Side-chain edits at the interface of a nanobody and a Eubacteriales metallopeptidase family protein

The surface covered by the nanobody comprised one face of a helix, the edge of a neighbouring strand and an aromatic loop on a metallopeptidase family protein from Eubacteriales. Binding was never measured; all structures and outcomes described here were computed.

Target sequence: MVDFDQFCQIAEEINAELPASFFKELNGGVQADPNRKVHPKSVGDELVIMGEYHRDYYFGRYIVLYYGSFLQVYGNAPEEVWRRQLDHTIRHEFRHHLESLAGERDLEIEDAVRLAQYQDRYRGEF

Starting nanobody: QVQLVESGGGLVQAGGSLRLSCAASGFTFSDSSSYWYRQAPGKEREWVAAIIGDDGIMRYADSVKGRFTISRDNAKNTVYLQMNSLKPEDTAVYYCNVKFRGSAGLIRFYWGQGTQVTVSA

Computed backbone of the complex, before any changes:
Amino acid sequence: MVDFDQFCQIAEEINAELPASFFKELNGGVQADPNRKVHPKSVGDELVIMGEYHRDYYFGRYIVLYYGSFLQVYGNAPEEVWRRQLDHTIRHEFRHHLESLAGERDLEIEDAVRLAQYQDRYRGEF
Amino acid sequence: QVQLVESGGGLVQAGGSLRLSCAASGFTFSDSSSYWYRQAPGKEREWVAAIIGDDGIMRYADSVKGRFTISRDNAKNTVYLQMNSLKPEDTAVYYCNVKFRGSAGLIRFYWGQGTQVTVSA
């Protein structure tokens, strides 16, 4: 059974194998939470969230991994299973991060265009 | 071994004040970022306030800005949440949370057991 310290060590080993570019603008890092997170649409406690990607106005961009969720799903599994699933989860959340960075550039351009169009419209009325 | 113990919760009337404390052992707050979260029945845990890093940068959720103040006393190894102008919607279990930077971009969470705050109309 993998405990929280081992979970964090495995996550560190996986992170160390990722390209450094994956961490660009991930100012909040990869956060390991000992708690589980029950999915909002779960019936009872059966459906849990393993990891999340967040973009927060206050904390910026970060990934959360839920040890309690892994424990619920994989508690009796060998460490190799935990490692494989943690690797999958980490890479999945980084995909969201990389997609968000690409979309952020598009949103910044779109917002600038929208602001300019707004200002032009009301400048004519003033 | 990292341990966080919250205290200071209780029952208070709307408009009142409470001061929550989070005492730590097994680490030093000046080396970490400290957070207050809260969870009301049937709701997800939500962030309330943070005091970040060695320079002690403070952040607040919009719902509490101007009413709550986070602070840190390094001599007592304690983080505080001063809650003023309390509203019934502030009723929740309040949790102390600390995040430690590990290696390879990993950050580890530690949570306290929580302290109940109840604000009556």

Numbering ran sequentially along each chain, without an antibody scheme. Initially, the binder's CDR3 paired its backbone with target strand residues V30 and A32 and lay against the helix, where binder R108 formed salt bridges with D5 and E12. Binder framework residue W47 rested on target Y58 and F59. Each step edited the reference, meaning the best design so far, and was judged against it.

With G105->L, the first edit, the binder's predicted hold on the target was essentially unchanged. This CDR3 glycine had made a backbone hydrogen bond with target V30. In a shifted pose, leucine instead bonded through its backbone to target N15 and lay against N15 and A16, apparently an even trade. The edit was not kept.

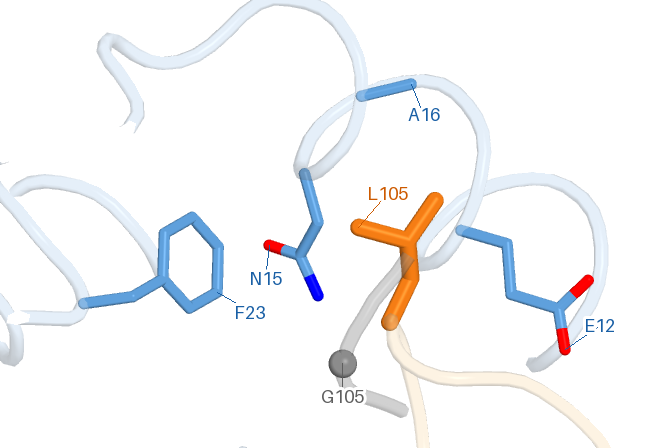
G105->L beside target E12, N15, A16 and F23, with the old side chain gray, the new one orange and target residues blue. These views use one predicted model apiece and draw its polar contacts as dashes; the text follows the consensus of the predictions, so the two can differ.

Grafting G102->N and A104->Y onto the reference greatly loosened its modelled grip. In CDR3, G102 had grazed target E12, while A104 had nestled against E12, N15 and A16. The variant could not be placed reliably; larger residues may have crowded the helix.

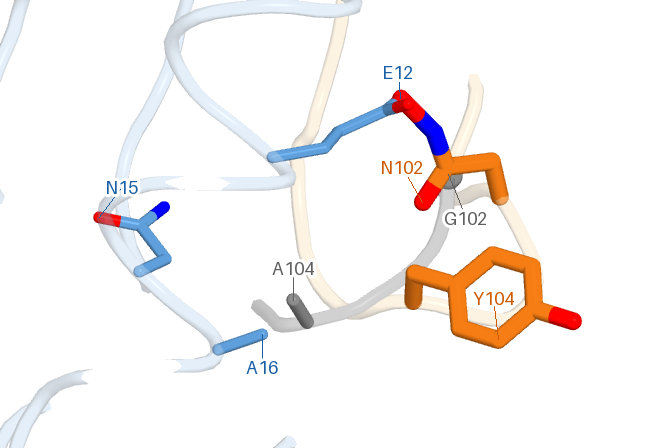
G102->N and A104->Y near target E12, N15 and A16.

The predicted affinity conferred by A50->I and K99->L trailed that of the reference. A50 in CDR2 had lacked a steady target contact, and K99 in CDR3 had only brushed target Q31. These sparse contacts did not explain the loss, and the new pose was uncertain.

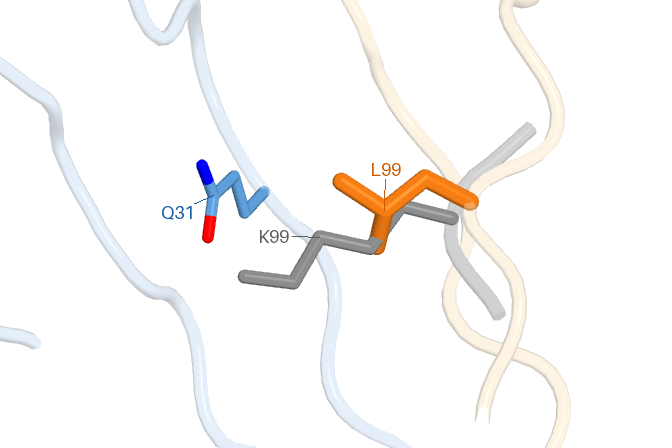
K99->L near target Q31.

Given L106->F and I107->M in CDR3, the nanobody was predicted to bind far more loosely. L106 had sat among target C8, E12 and V30, and I107 had paired with the strand while leaning on Q31. No dependable pose emerged. An aromatic ring may have fitted poorly between helix and strand, or methionine may have supported the pairing less well.

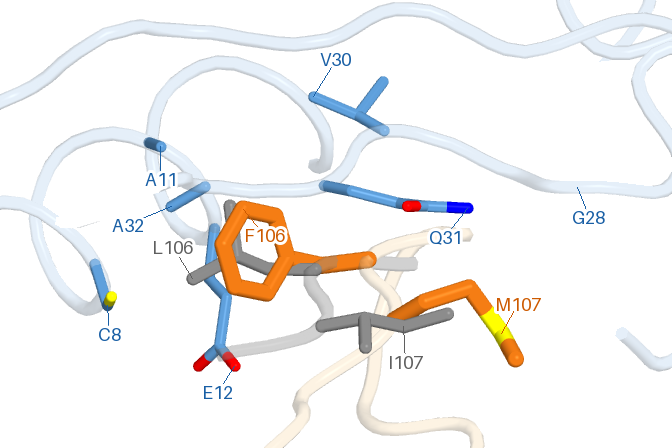
L106->F and I107->M among target C8, E12, V30, Q31 and A32.

The edits I52->V and G102->D were expected to weaken the complex severely. I52 in CDR2 had made no lasting target contact, and G102 had lain at the fringe of target E12. Aspartate could have repelled that glutamate or restricted the loop, but the variant's placement was unresolved.

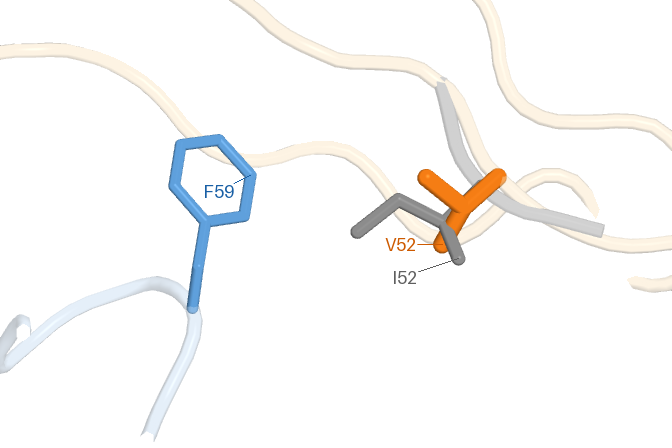
I52->V near target F59, with the variant laid onto the earlier design's pose.

With L106->W and I107->L, the computed hold loosened sharply. No trustworthy arrangement replaced the old contacts with the target helix and strand. As before, position 106 had become aromatic while 107 lost the β-branching that favors strands, so the two explanations could not be separated.

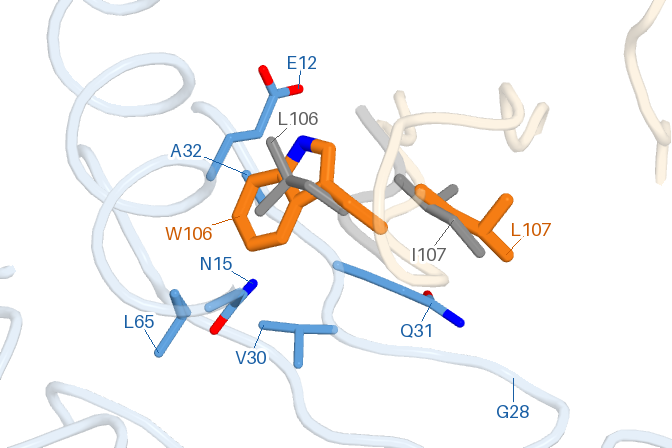
L106->W and I107->L near target E12, N15, V30, Q31 and A32.

Grafting F109->W onto the reference greatly improved its predicted grip. This CDR3 phenylalanine had covered target Q31, A32 and D33 and shared a backbone hydrogen bond with A32. Tryptophan preserved those contacts, reached V64 and hydrogen-bonded to Q31. Its larger ring, which carries a donor, probably suited this partly polar patch. Binder I52 also met target F59, and the variant became the reference.

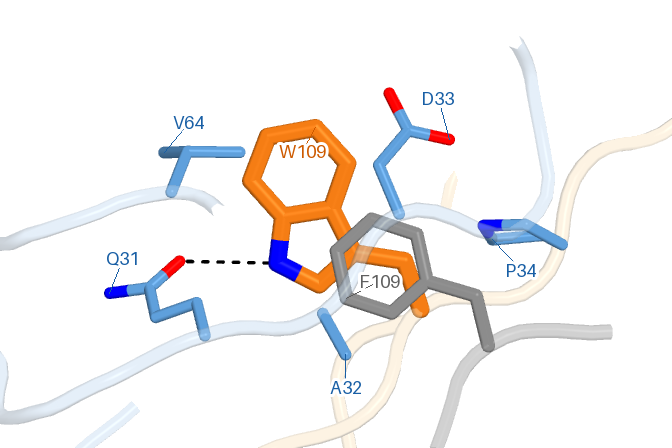
F109->W against target Q31, A32, D33, P34 and V64.

The modelled affinity conferred by G105->N and I107->V exceeded that of the new reference. G105 had by then only skimmed target V30, whereas asparagine made the backbone bond to it and rested on target F23. Valine retained isoleucine's strand contacts. Binder R101 gained a hydrogen bond to the backbone of target N27, while binder K99 lost one to Q31. Firmer strand pairing was a plausible cause, although neither edit was tested alone. Both were carried forward.

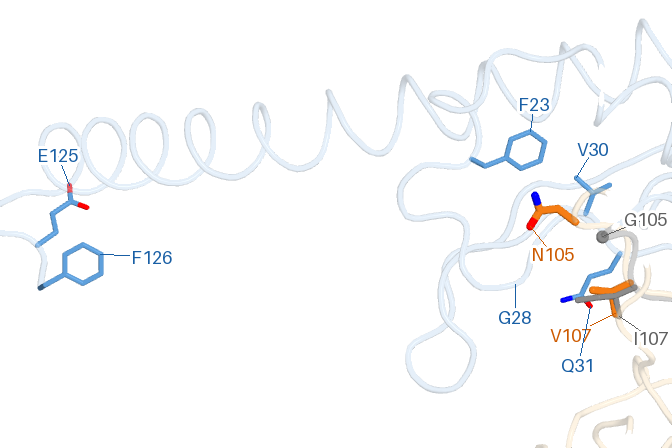
G105->N and I107->V near target F23, G28, V30 and Q31.

Carrying A104->N, the nanobody was predicted to bind much like the reference. Asparagine kept alanine's contact with target E12 and its backbone bond to N15, touched A16 and bonded to the E12 backbone. The cost of desolvating an amide may have cancelled these gains, and alanine stayed.

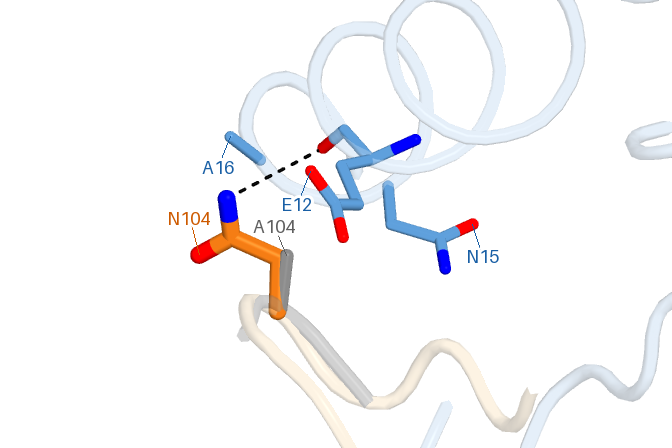
A104->N beside target E12, N15 and A16.

Combining G102->L with A104->N was expected to weaken the complex greatly. Leucine merely grazed target E12, position 104 lost its helix contacts, and binder N105 left target F23 and V30 for the helix. Since A104->N alone had been tolerated, suspicion fell on the loss of glycine.

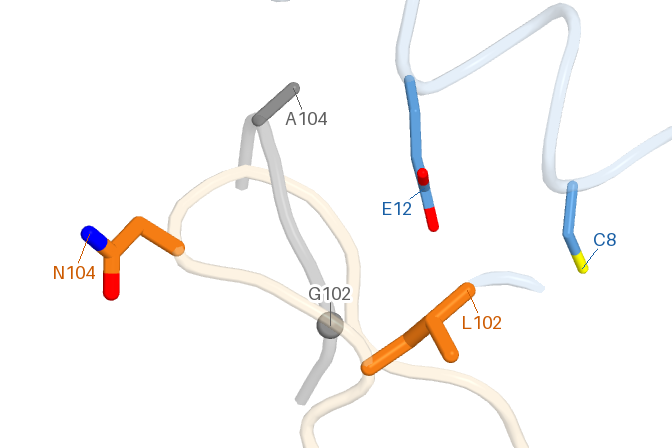
G102->L and A104->N near target C8 and E12, with the old binder laid onto the new pose.

With R101->S and L106->K, the predicted hold slackened drastically. The pose shifted, and serine touched target N27 without arginine's hydrogen bond. Lysine lost leucine's contact with target C8 and scarcely reached E12 and V30, suggesting that a charged side chain was a poor substitute for hydrophobic packing, even beside a glutamate.

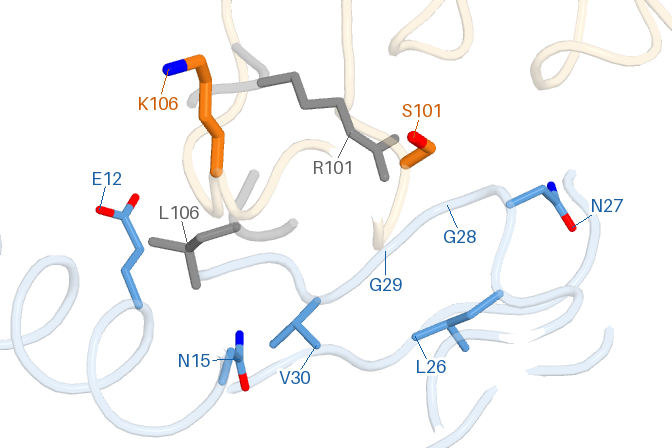
R101->S and L106->K near target E12, N15, N27 and V30.

Introducing G102->L alone greatly loosened the modelled grip. The glycine had no steady target contact in the reference, yet its replacement left no reliable pose. Every variant that replaced it fared much worse, so CDR3 probably needed a backbone shape most accessible to glycine.

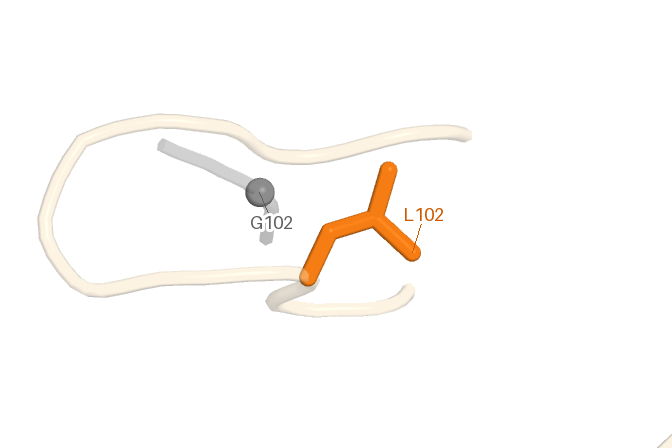
G102->L, with the variant laid onto the earlier design's pose.

The computed affinity with K99->H fell below that of the reference. Lysine and histidine alike only brushed target Q31, offering no local explanation. Binder W47 lost its contact with target Y58, which hinted at an indirect effect on how the framework sat.

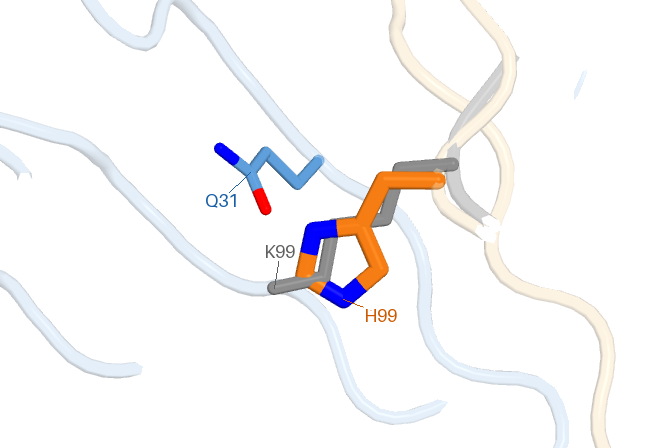
K99->H near target Q31.

After V107->L, the nanobody was predicted to bind more loosely. Leucine kept the backbone bonds to target V30 and A32 and the contact with Q31. Nearby, however, binder R101 released target N27, and binder S103 and N105 replaced A104 against target E12. A β-branched residue may have held the loop in a more favorable shape.

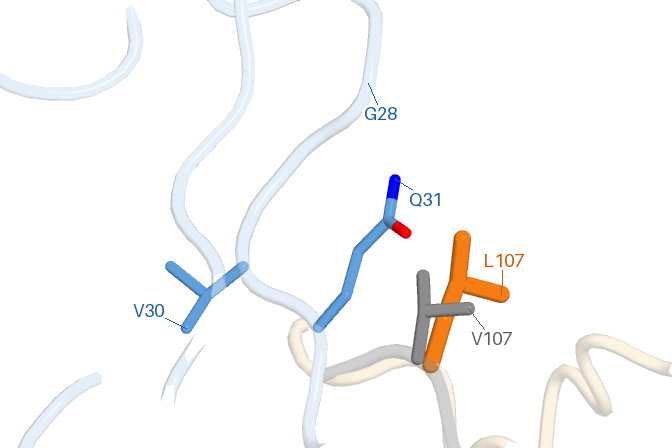
V107->L beside target G28, V30 and Q31.

The pair A104->G and W109->F was expected to leave the complex far weaker. Glycine retained only glancing contact with target E12 and N15, phenylalanine gave up V64 and the Q31 hydrogen bond, and binder N105 lost its bond to target V30. This agreed with tryptophan's earlier benefit, although the glycine may have shared the blame.

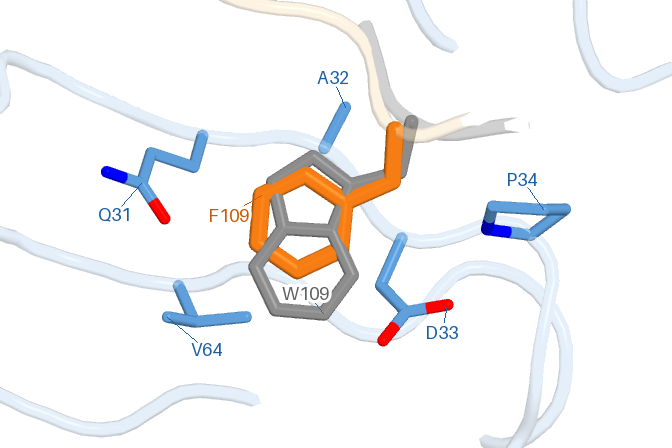
W109->F against target Q31, A32, D33, P34 and V64.

With S103->T and W109->E, the modelled hold loosened severely. Binder S103 had hardly engaged target E12, whereas W109 had covered the strand and V64. The new pose was indeterminate, but glutamate presumably sacrificed aromatic packing and brought negative charge near target D33.

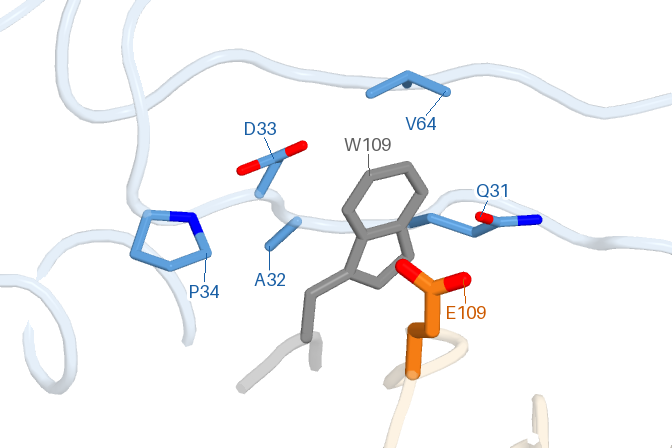
W109->E near target Q31, A32, D33, P34 and V64.

Grafting K99->V and R101->S onto the reference left its predicted grip much looser. The edits removed a lysine near target Q31 and the arginine bonded to target N27, and no credible pose resulted. Losing positive charge against an acidic target may have mattered, though R101->S was never examined alone.

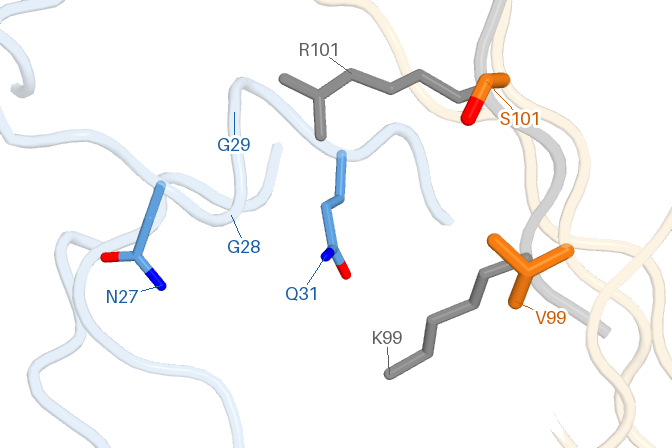
K99->V and R101->S near target N27, G28, G29 and Q31.

The predicted affinity conferred by G53->S roughly equalled that of the reference. Neither residue at this CDR2 position engaged the target steadily, and the edit was not adopted.

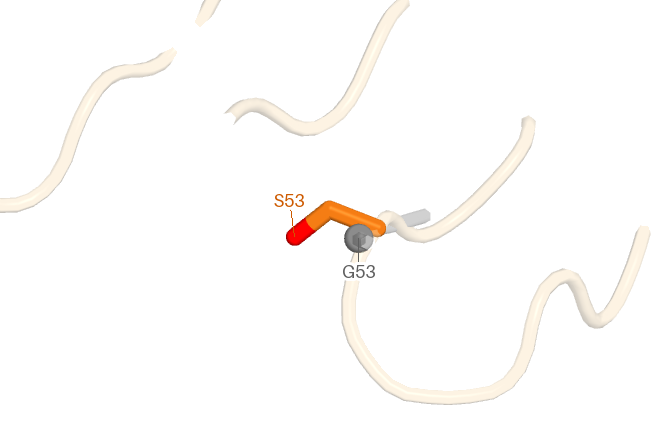
G53->S in the binder.

The best design overall carried G105->N, I107->V and F109->W. Its interface was modelled with confidence, and it was predicted to bind far better than the start.

Final nanobody: QVQLVESGGGLVQAGGSLRLSCAASGFTFSDSSSYWYRQAPGKEREWVAAIIGDDGIMRYADSVKGRFTISRDNAKNTVYLQMNSLKPEDTAVYYCNVKFRGSANLVRWYWGQGTQVTVSA

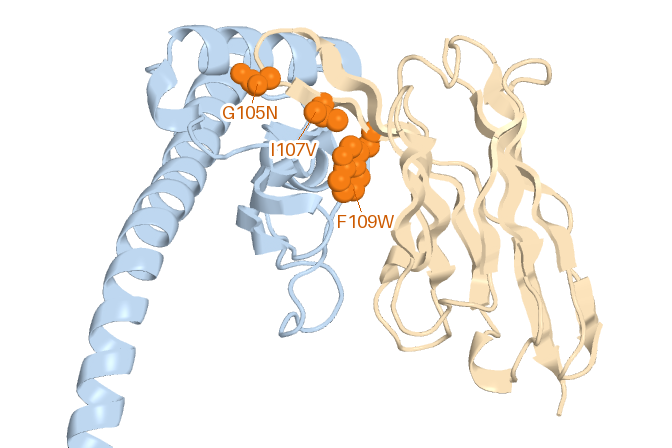
The final complex, with the target pale blue, the binder pale orange and the side chains that differ from the start as orange spheres.

The predictions favored a CDR3 paired with the target strand at V30 and A32. The clearest preference was for tryptophan at binder position 109, spanning target Q31 and V64, while N105 and β-branched V107 were favored as a pair. Against the helix, the preferred binder offered alanine or asparagine at 104, aliphatic L106, and R108 opposite target D5 and E12, with G102 apparently shaping the loop and R101 reaching target N27. Binder Y35, W47, A50, I52, R59 and K65 surrounded target Y58 and F59, and binder W111 met target D33 and P34, although most of these positions, like R108, went untested.

The predictions disfavored replacing binder G102 or W109, and placing histidine at 99 or leucine at 107. Aromatic residues or lysine at 106, tyrosine or glycine at 104, and serine at 101 also appeared best avoided, though that evidence came only from paired edits.